Shaping a minibinder against a response regulator

The starting design is a 64-residue minibinder that rests two helices against its target, a response regulator.

Target sequence: MSEDAQDVVLIVEDDESIMFVLGEYLAGLGYRVLKAIDGEQAFEILATKPHLDLMVTDYRLPGGISGVQIAEPAIKLRPELKVIFISGYPQEILDCHSPITRNAPILAKPFDLDTLQEHIQRLLA

Starting binder: SSARAKEKLIRKIIRQKESGEISQRRFDRRIEYLRLFLKRGRGGGFSRRERRLLREFRRRQRQQ

Backbone model:
Amino acid sequence: MSEDAQDVVLIVEDDESIMFVLGEYLAGLGYRVLKAIDGEQAFEILATKPHLDLMVTDYRLPGGISGVQIAEPAIKLRPELKVIFISGYPQEILDCHSPITRNAPILAKPFDLDTLQEHIQRLLA
Amino acid sequence: SSARAKEKLIRKIIRQKESGEISQRRFDRRIEYLRLFLKRGRGGGFSRRERRLLREFRRRQRQQ
């Protein structure tokens, strides 16, 4: 394990302004950020097999795809991958959990960026 | 720190607007989304330092 390795975060988010804010915030914290605006881009990135420590994804994405549908195969490929879900309706995510993603934190929109940082620090410790 | 990352983000959005890289509409939307991510109980309020940055930018903008 390299002590100089930069943690890598994939953000899956279809809104340009939210993506900008999240991406620049995480970059400002020192993370390398990969960006996907939908499930298709997320799967394209995942297929290149980059080093990846964390995925932050909306639960609801364009085309009726859920963040769980992206996260499940990603975790199967990368068992150490951590996931954070973002949702406008967190109660629906709690009711529709998967054994593979069951322990992933769920952040309700709007959420506190400090809370996001705390979750990331805990997950990647 | 998170506070430093947020301040750096606001400075970048301001620089992008002043350089003409983004429109006033894009600036407003990015600032509004940043405000929405702040603590819920404060209506998404900015810190005192962050508010000063935005006030100084708006003052410069009015002078142009």

The binder's first helix lies along target Phe20, Val21, Glu24 and Tyr25. Its second helix offers arginines to target Asp15 and Glu16, and sets binder Phe37 into a hydrophobic patch formed by target Ile18, Val21, Phe111 and Leu113. All structures and effects here come from comparing computed models, not from measurement.

Each candidate is made from the current lead, initially the starting design, and compared with it. Only improvements are carried forward. Residues belong to the binder unless marked as the target's.

Candidate 1. Arg30 forms a salt bridge with target Glu16 and rests on target Phe20, while Leu34 meets target Val21. Is p.Arg30Lys + p.Leu34Met enhancing, neutral or detrimental for affinity?

Prediction: Detrimental. Lys30 keeps the contact with target Phe20 but loses the salt bridge, and Met34 only grazes target Val21. Either loss could matter, conservative though both substitutions look.

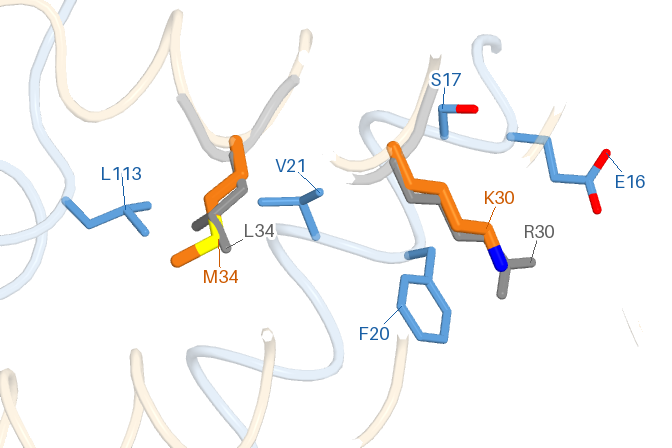
Substitutions p.Arg30Lys + p.Leu34Met, with old side chains gray, new ones orange, and target residues including Glu16, Phe20 and Val21 blue. Dashes in these pictures mark polar contacts in a single prediction; the description keeps to bonds found in a majority of the models.

Candidate 2. Tyr33 lies against target Ser17 and Ile18, and Leu36 skims target Pro110 and Phe111. Does p.Tyr33Asp + p.Leu36Ala strengthen or weaken the complex?

Prediction: Strengthens it, and both substitutions enter the current lead. Asp33 hydrogen-bonds to target Ser17, while Ala36 remains at the fringe. The new bond or the reduced bulk may outweigh placing a negative charge near target Asp15.

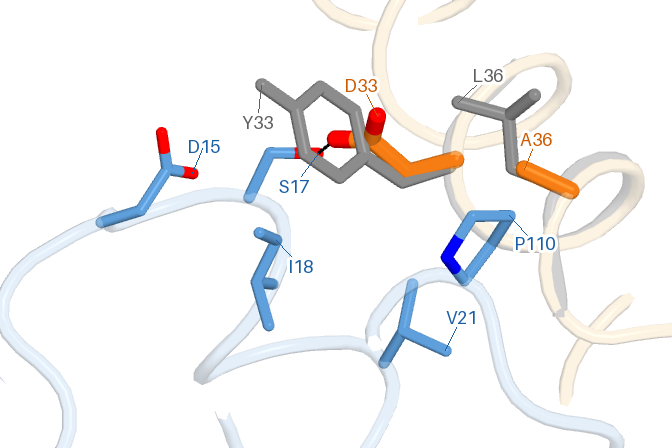
Substitutions p.Tyr33Asp + p.Leu36Ala beside target Asp15, Ser17 and Pro110.

Candidate 3. Ile13 touches target Phe20, and Asp33 bonds to target Ser17. Should I prioritize p.Ile13Phe + p.Asp33Ala?

Prediction: No; expected binding falls sharply. Phe13 reaches target Phe20 and Val21, but Gln16 loses its contact with that target ring. Ala33 touches target Ser17 without the hydrogen bond. Crowding and the missing bond are both plausible causes.

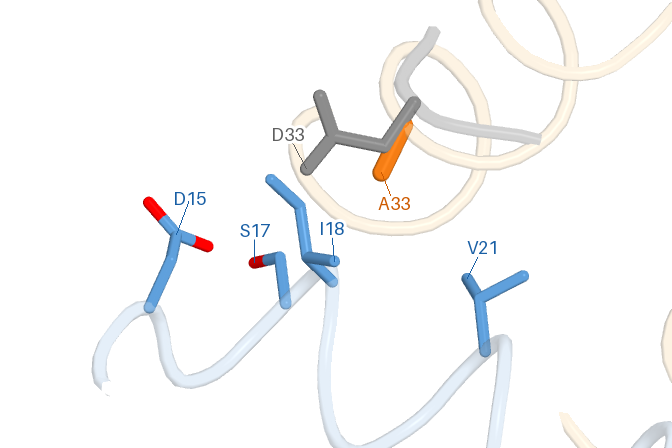
Substitution p.Asp33Ala near target Asp15 and Ser17.

Candidate 4. Glu7 has no lasting target contact, and Ala36 brushes target Pro110 and Phe111. How would you classify p.Glu7Leu + p.Ala36Leu: enhancing, neutral or detrimental?

Prediction: Detrimental. Neither leucine gains a contact, and Phe37 loses one it makes with target Leu22 in the current lead. A small residue may suit position 36, though the contacts do not show why.

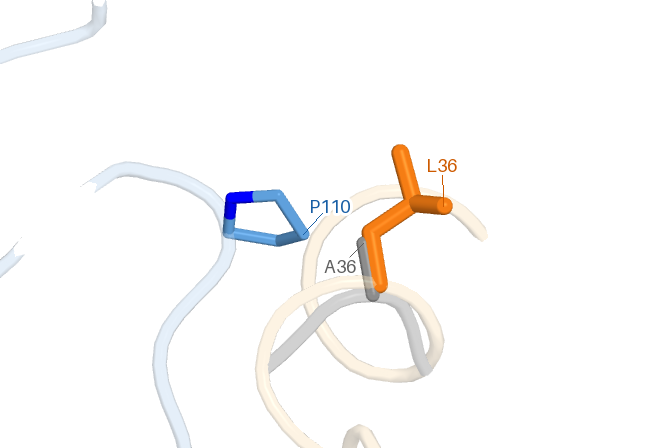
Substitution p.Ala36Leu beside target Pro110.

Candidate 5. Ile13 sits on target Phe20, while Arg26 now scarcely reaches target Glu16. Does p.Ile13Val + p.Arg26Asp strengthen or weaken the complex?

Prediction: Weakens it. Val13 still meets target Phe20, but Asp26 has no steady partner, and Arg29 and Arg30 lose their salt bridges. An added negative charge may disturb the arginines facing this acidic stretch.

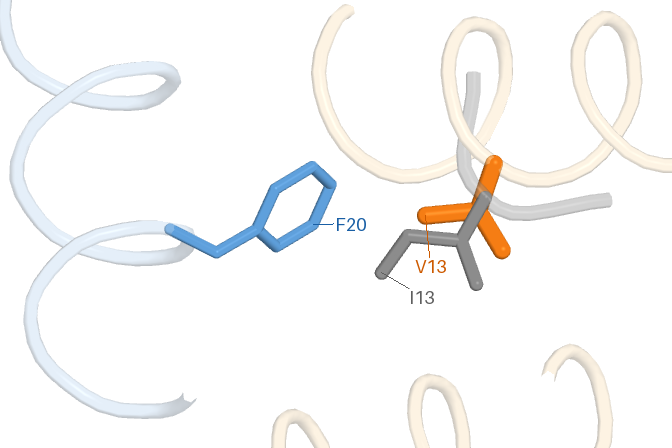
Substitution p.Ile13Val beside target Phe20.

Candidate 6. Arg30 pairs with target Glu16, and Phe37 fills the hydrophobic patch, its backbone hydrogen-bonded to that of target Leu113. Should I prioritize p.Arg30Tyr + p.Phe37Ile?

Prediction: No; modelled binding falls. Tyr30 trades the salt bridge for a hydrogen bond. Ile37 retains only target Phe111 and Leu113 and loses the backbone bond, suggesting that a short, branched side chain fits the patch poorly.

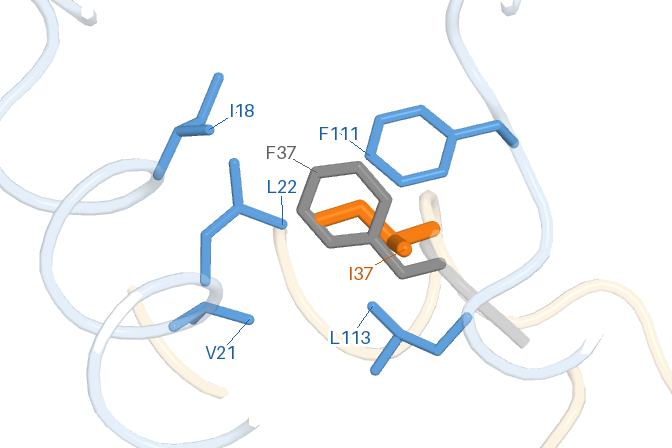
Substitution p.Phe37Ile among target Ile18, Val21, Phe111 and Leu113.

Candidate 7. Gln16 leans on target Phe20, and Arg29 forms a salt bridge with target Asp15. Is p.Gln16Phe + p.Arg29Glu enhancing, neutral or detrimental?

Prediction: About neutral, so the current lead stays. Phe16 hardly meets target Phe20, and Glu29 has no stable contact. Arg26 regains its salt bridge with target Glu16, and Asp33 no longer sits close to target Asp15, which may compensate.

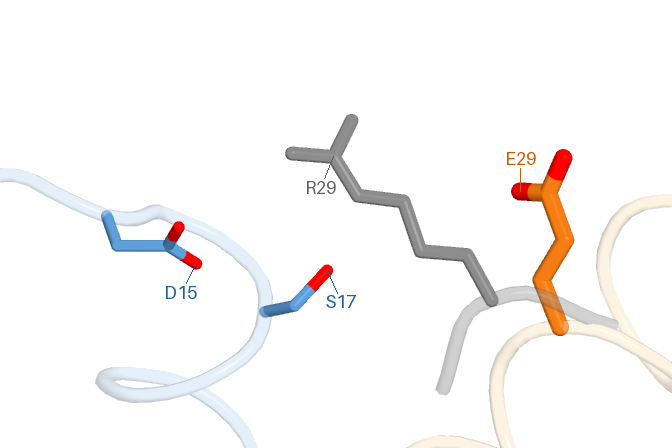
Substitution p.Arg29Glu near target Asp15 and Ser17.

Candidate 8. Ser2 hydrogen-bonds to target Tyr25 and Asp114, and Ile13 contacts target Phe20. Does p.Ser2Tyr + p.Ile13Glu strengthen or weaken the complex?

Prediction: Weakens it greatly. The binder cannot be placed reliably, so its new contacts are unknown. Bulk at a small polar site and charge beside a hydrophobic ring could each be responsible.

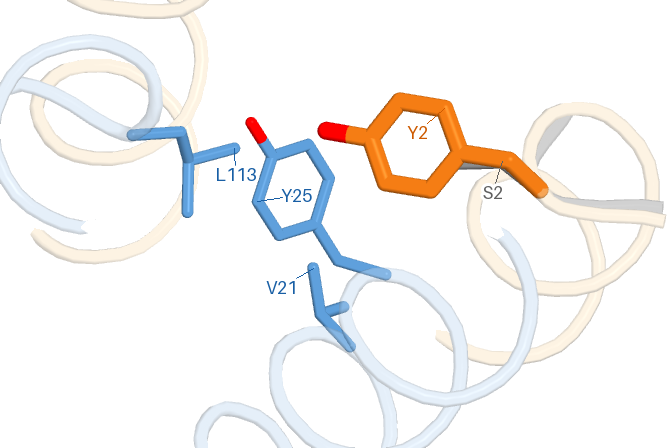
Substitution p.Ser2Tyr near target Val21, Tyr25 and Leu113, with the old binder laid onto the new pose.

Candidate 9. Ser1 grazes target Leu29, as Ala36 does target Pro110 and Phe111. Should I prioritize p.Ser1Tyr + p.Ala36Val?

Prediction: No; expected binding drops steeply, and no dependable arrangement emerges. Valine favors helices less than alanine does, but such light original contacts do not explain so large a loss.

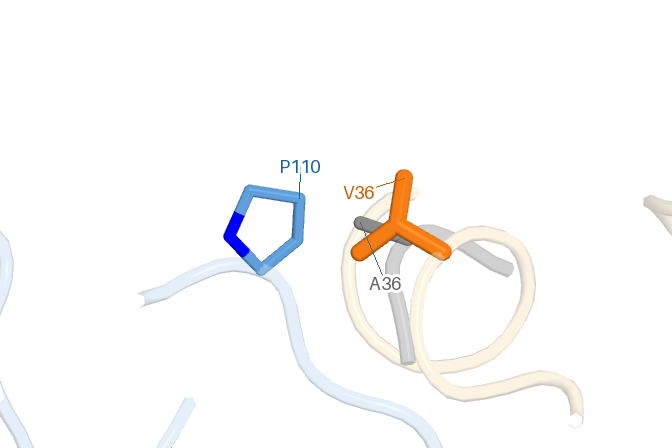
Substitution p.Ala36Val beside target Pro110.

Candidate 10. Arg29 and Arg30 pair with target Asp15 and Glu16, respectively. Would you call p.Arg29Lys + p.Arg30Phe enhancing, neutral or detrimental?

Prediction: Detrimental. Both new residues touch target Ser17, and Phe30 also meets target Phe20, but neither forms a salt bridge. Packing seems an inadequate replacement, even with Arg26 pairing with target Glu16 again.

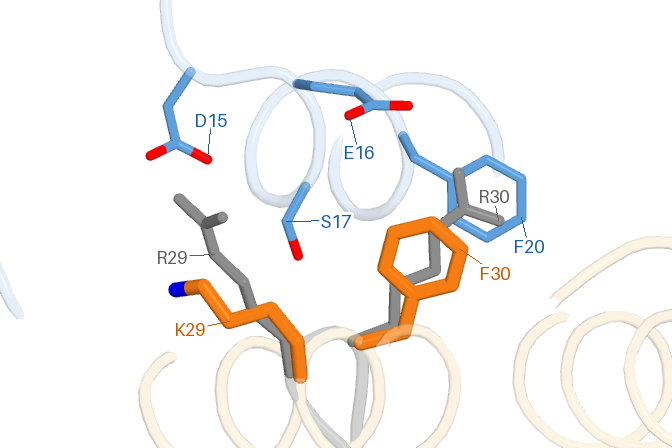
Substitutions p.Arg29Lys + p.Arg30Phe near target Asp15, Glu16, Ser17 and Phe20.

Candidate 11. Leu9 nestles among target Phe20, Val21 and Glu24, and Asp33 bonds to target Ser17. Does p.Leu9Phe + p.Asp33Tyr strengthen or weaken the complex?

Prediction: Weakens it greatly, leaving the binder's position uncertain. The starting design accommodates Tyr33, so crowding by Phe9 is a reasonable suspicion, although the two effects are not separated.

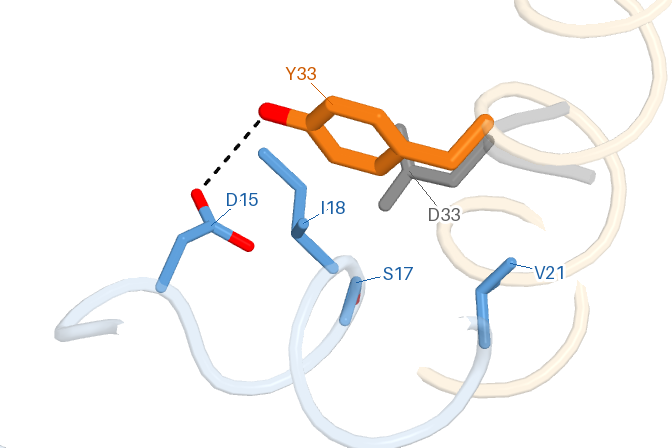
Substitution p.Asp33Tyr near target Asp15, Ser17 and Ile18.

Candidate 12. Lys12 lies against target Phe20 and pairs with target Glu24, while Arg29 pairs with target Asp15. Should I prioritize p.Lys12Arg + p.Arg29Tyr?

Prediction: No; computed binding falls. Arg12 keeps the salt bridge without lysine's packing, and Tyr29 finds no steady partner. Ser2 and Phe37 also lose some packing, hinting at a looser fit overall.

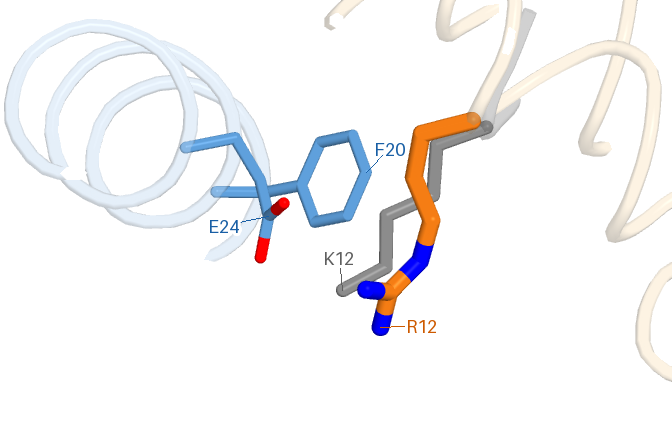
Substitution p.Lys12Arg beside target Phe20 and Glu24.

Candidate 13. Arg30 engages target Glu16 and Phe20, and Phe37 occupies the hydrophobic patch. Is p.Arg30Thr + p.Phe37Trp enhancing, neutral or detrimental?

Prediction: Strongly detrimental. Thr30 makes no lasting contact. Trp37 stays on the patch and reaches target Pro110, but loses the backbone bond to target Leu113. An oversized ring may compound the loss of arginine.

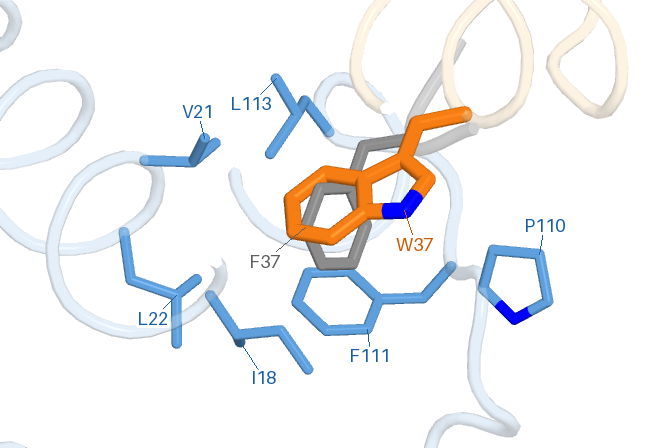
Substitution p.Phe37Trp among target Ile18, Val21, Pro110 and Leu113.

Candidate 14. Arg30 has its salt bridge to target Glu16, and Phe37 its backbone bond to target Leu113. Does p.Arg30Asn + p.Phe37Tyr strengthen or weaken the complex?

Prediction: Weakens it. Both interactions disappear. Asn30 hydrogen-bonds to target Ser17 and keeps touching target Phe20, while Tyr37 meets only target Ile18 and Pro110. Its hydroxyl may be unwelcome in the nonpolar patch.

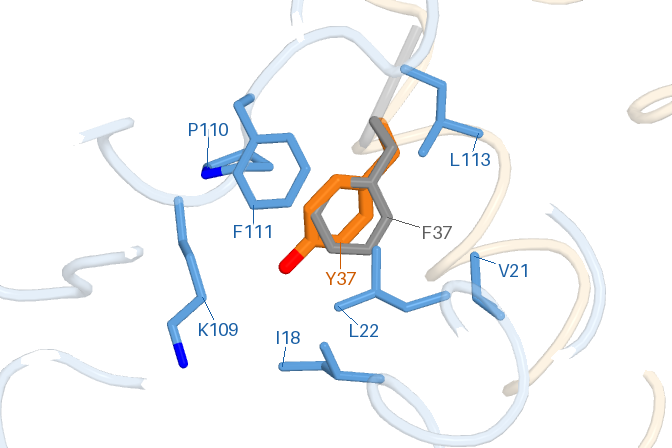
Substitution p.Phe37Tyr among target Ile18, Pro110 and Leu113.

Candidate 15. Ser1 brushes target Leu29, and Arg29 pairs with target Asp15. Should I prioritize p.Ser1Met + p.Arg29Thr?

Prediction: No; expected binding falls sharply, with no trustworthy placement of the binder. Losing the salt bridge is not a sufficient explanation, since candidate 7 tolerates that, and the cause remains unclear.

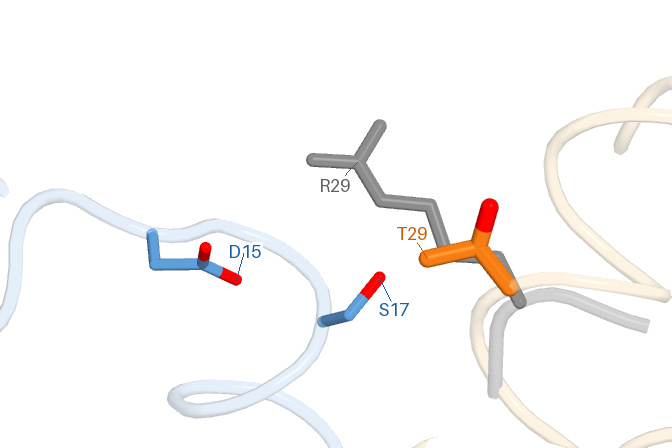
Substitution p.Arg29Thr near target Asp15 and Ser17.

Candidate 16. Asp33 bonds to target Ser17, and Phe37 contacts target Ile18, Val21, Leu22, Phe111 and Leu113. Is p.Asp33Asn + p.Phe37Lys enhancing, neutral or detrimental?

Prediction: Strongly detrimental. The modelled complex is too uncertain to read contacts from. Burying lysine's charge in the hydrophobic patch would probably be costly, though Asn33 may contribute.

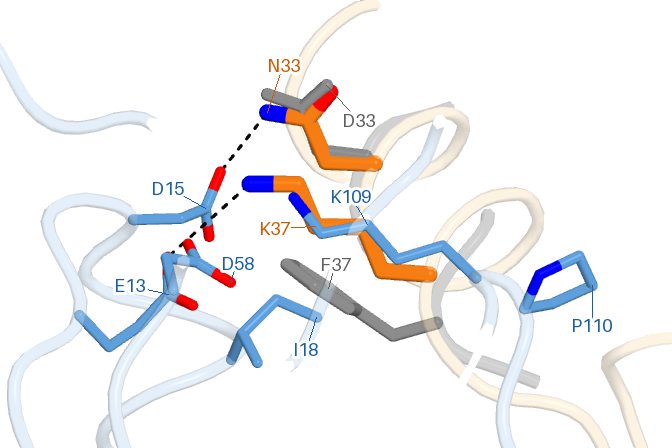
Substitutions p.Asp33Asn + p.Phe37Lys near target Asp15, Ile18 and Pro110, with the old binder laid onto the new pose.

Candidate 17. Lys6 rests on target Tyr25 and pairs with target Asp114, while Arg29 pairs with target Asp15. Does p.Lys6Val + p.Arg29Ser strengthen or weaken the complex?

Prediction: Weakens it greatly. Val6 still touches target Tyr25, but both salt bridges vanish, and Lys12 and Leu34 lose packing. Removing charge pairs from both helices at once may loosen the whole interface.

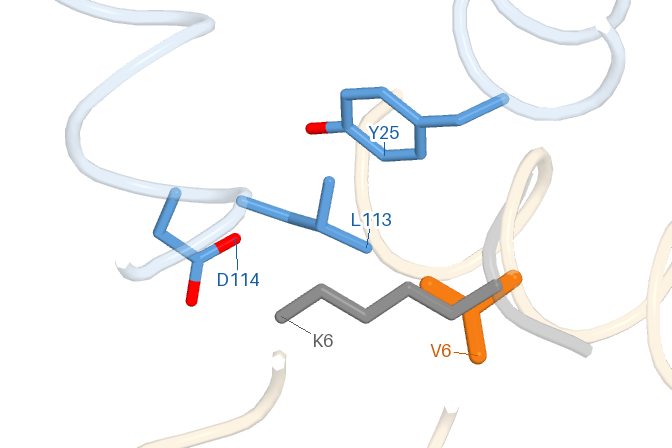
Substitution p.Lys6Val near target Tyr25, Leu113 and Asp114.

Candidate 18. Glu7 and Ile10 sit in the first helix without steady target contacts. Should I prioritize p.Glu7Leu + p.Ile10Val?

Prediction: Yes; modelled binding rises, and both join the current lead. Neither new residue engages the target, and Phe37 loses contact with target Leu22, so the contacts do not explain the gain. That loss and Leu7 also occur in candidate 4, suggesting that the differing outcomes trace to position 10, position 36 or both.

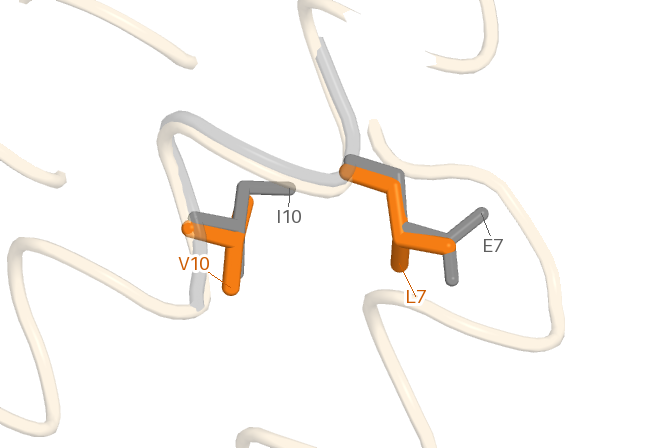
Substitutions p.Glu7Leu + p.Ile10Val, with no target residue close enough to draw.

Candidate 19. Phe37 now contacts target Ile18, Val21, Phe111 and Leu113, and Leu38, in the following loop, skims target Leu113. Is p.Phe37Met + p.Leu38Gln enhancing, neutral or detrimental?

Prediction: Enhancing, and both are kept. Met37 fits against target Ile18, Leu22 and Leu113 and preserves the backbone bond, while Gln38 lightly touches target Asp112. Flexible, nonpolar methionine may adapt well to the patch, and glutamine may suit its polar edge.

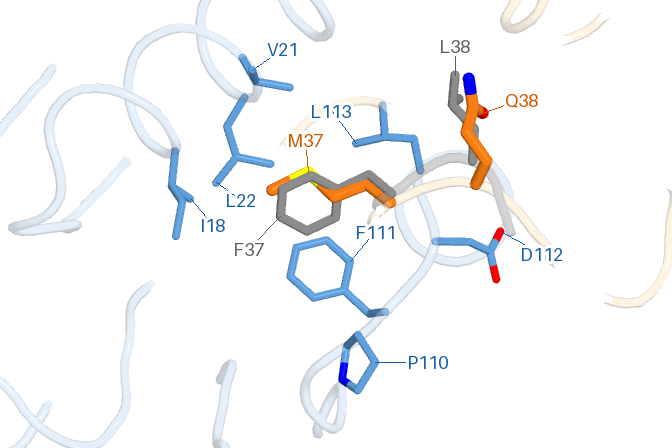
Substitutions p.Phe37Met + p.Leu38Gln among target Ile18, Leu22, Asp112 and Leu113.

Candidate 19 is the best design overall, carrying p.Glu7Leu + p.Ile10Val + p.Tyr33Asp + p.Leu36Ala + p.Phe37Met + p.Leu38Gln. Its interface is confidently modelled, and it is predicted to bind far better than the starting design.

Final binder: SSARAKLKLVRKIIRQKESGEISQRRFDRRIEDLRAMQKRGRGGGFSRRERRLLREFRRRQRQQ

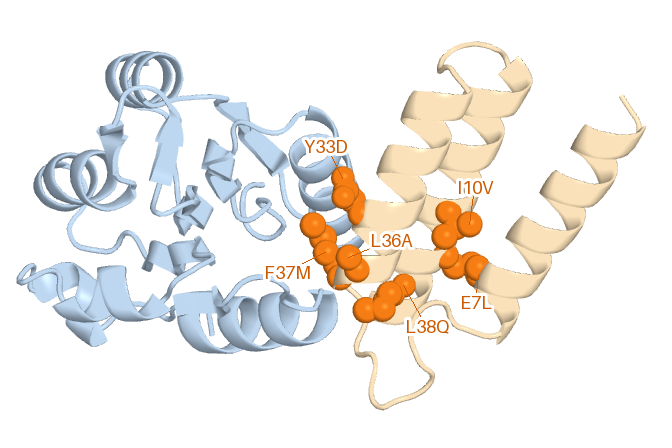
The final complex, with the target pale blue, the binder pale orange and side chains that differ from the start as orange spheres.

Against this target, the predictions favor a hydrophobic core of contacts bordered by positive charges. Because substitutions come in pairs, preferences at single positions are inferences. On the first helix, they favor medium aliphatic side chains, Leu9 and Ile13, against target Phe20, a small hydrogen-bonding Ser2, and Lys6 and Lys12 opposite target Asp114 and Glu24.

On the second helix, they favor Arg30, which serves both target Glu16 and Phe20; every candidate replacing it fares worse. Arg29 is less clear-cut, and in the final design it contacts target Ser17 without a salt bridge. Asp33, bonded to target Ser17, does well together with a small Ala36. Position 37 appears to need a nonpolar side chain that preserves the backbone bond to target Leu113, best met here by methionine with Gln38 beside it. The predictions discourage extra bulk at positions 2, 9, 13 and 36, stripping away salt bridges without replacement, and charged, polar, beta-branched or oversized side chains at position 37.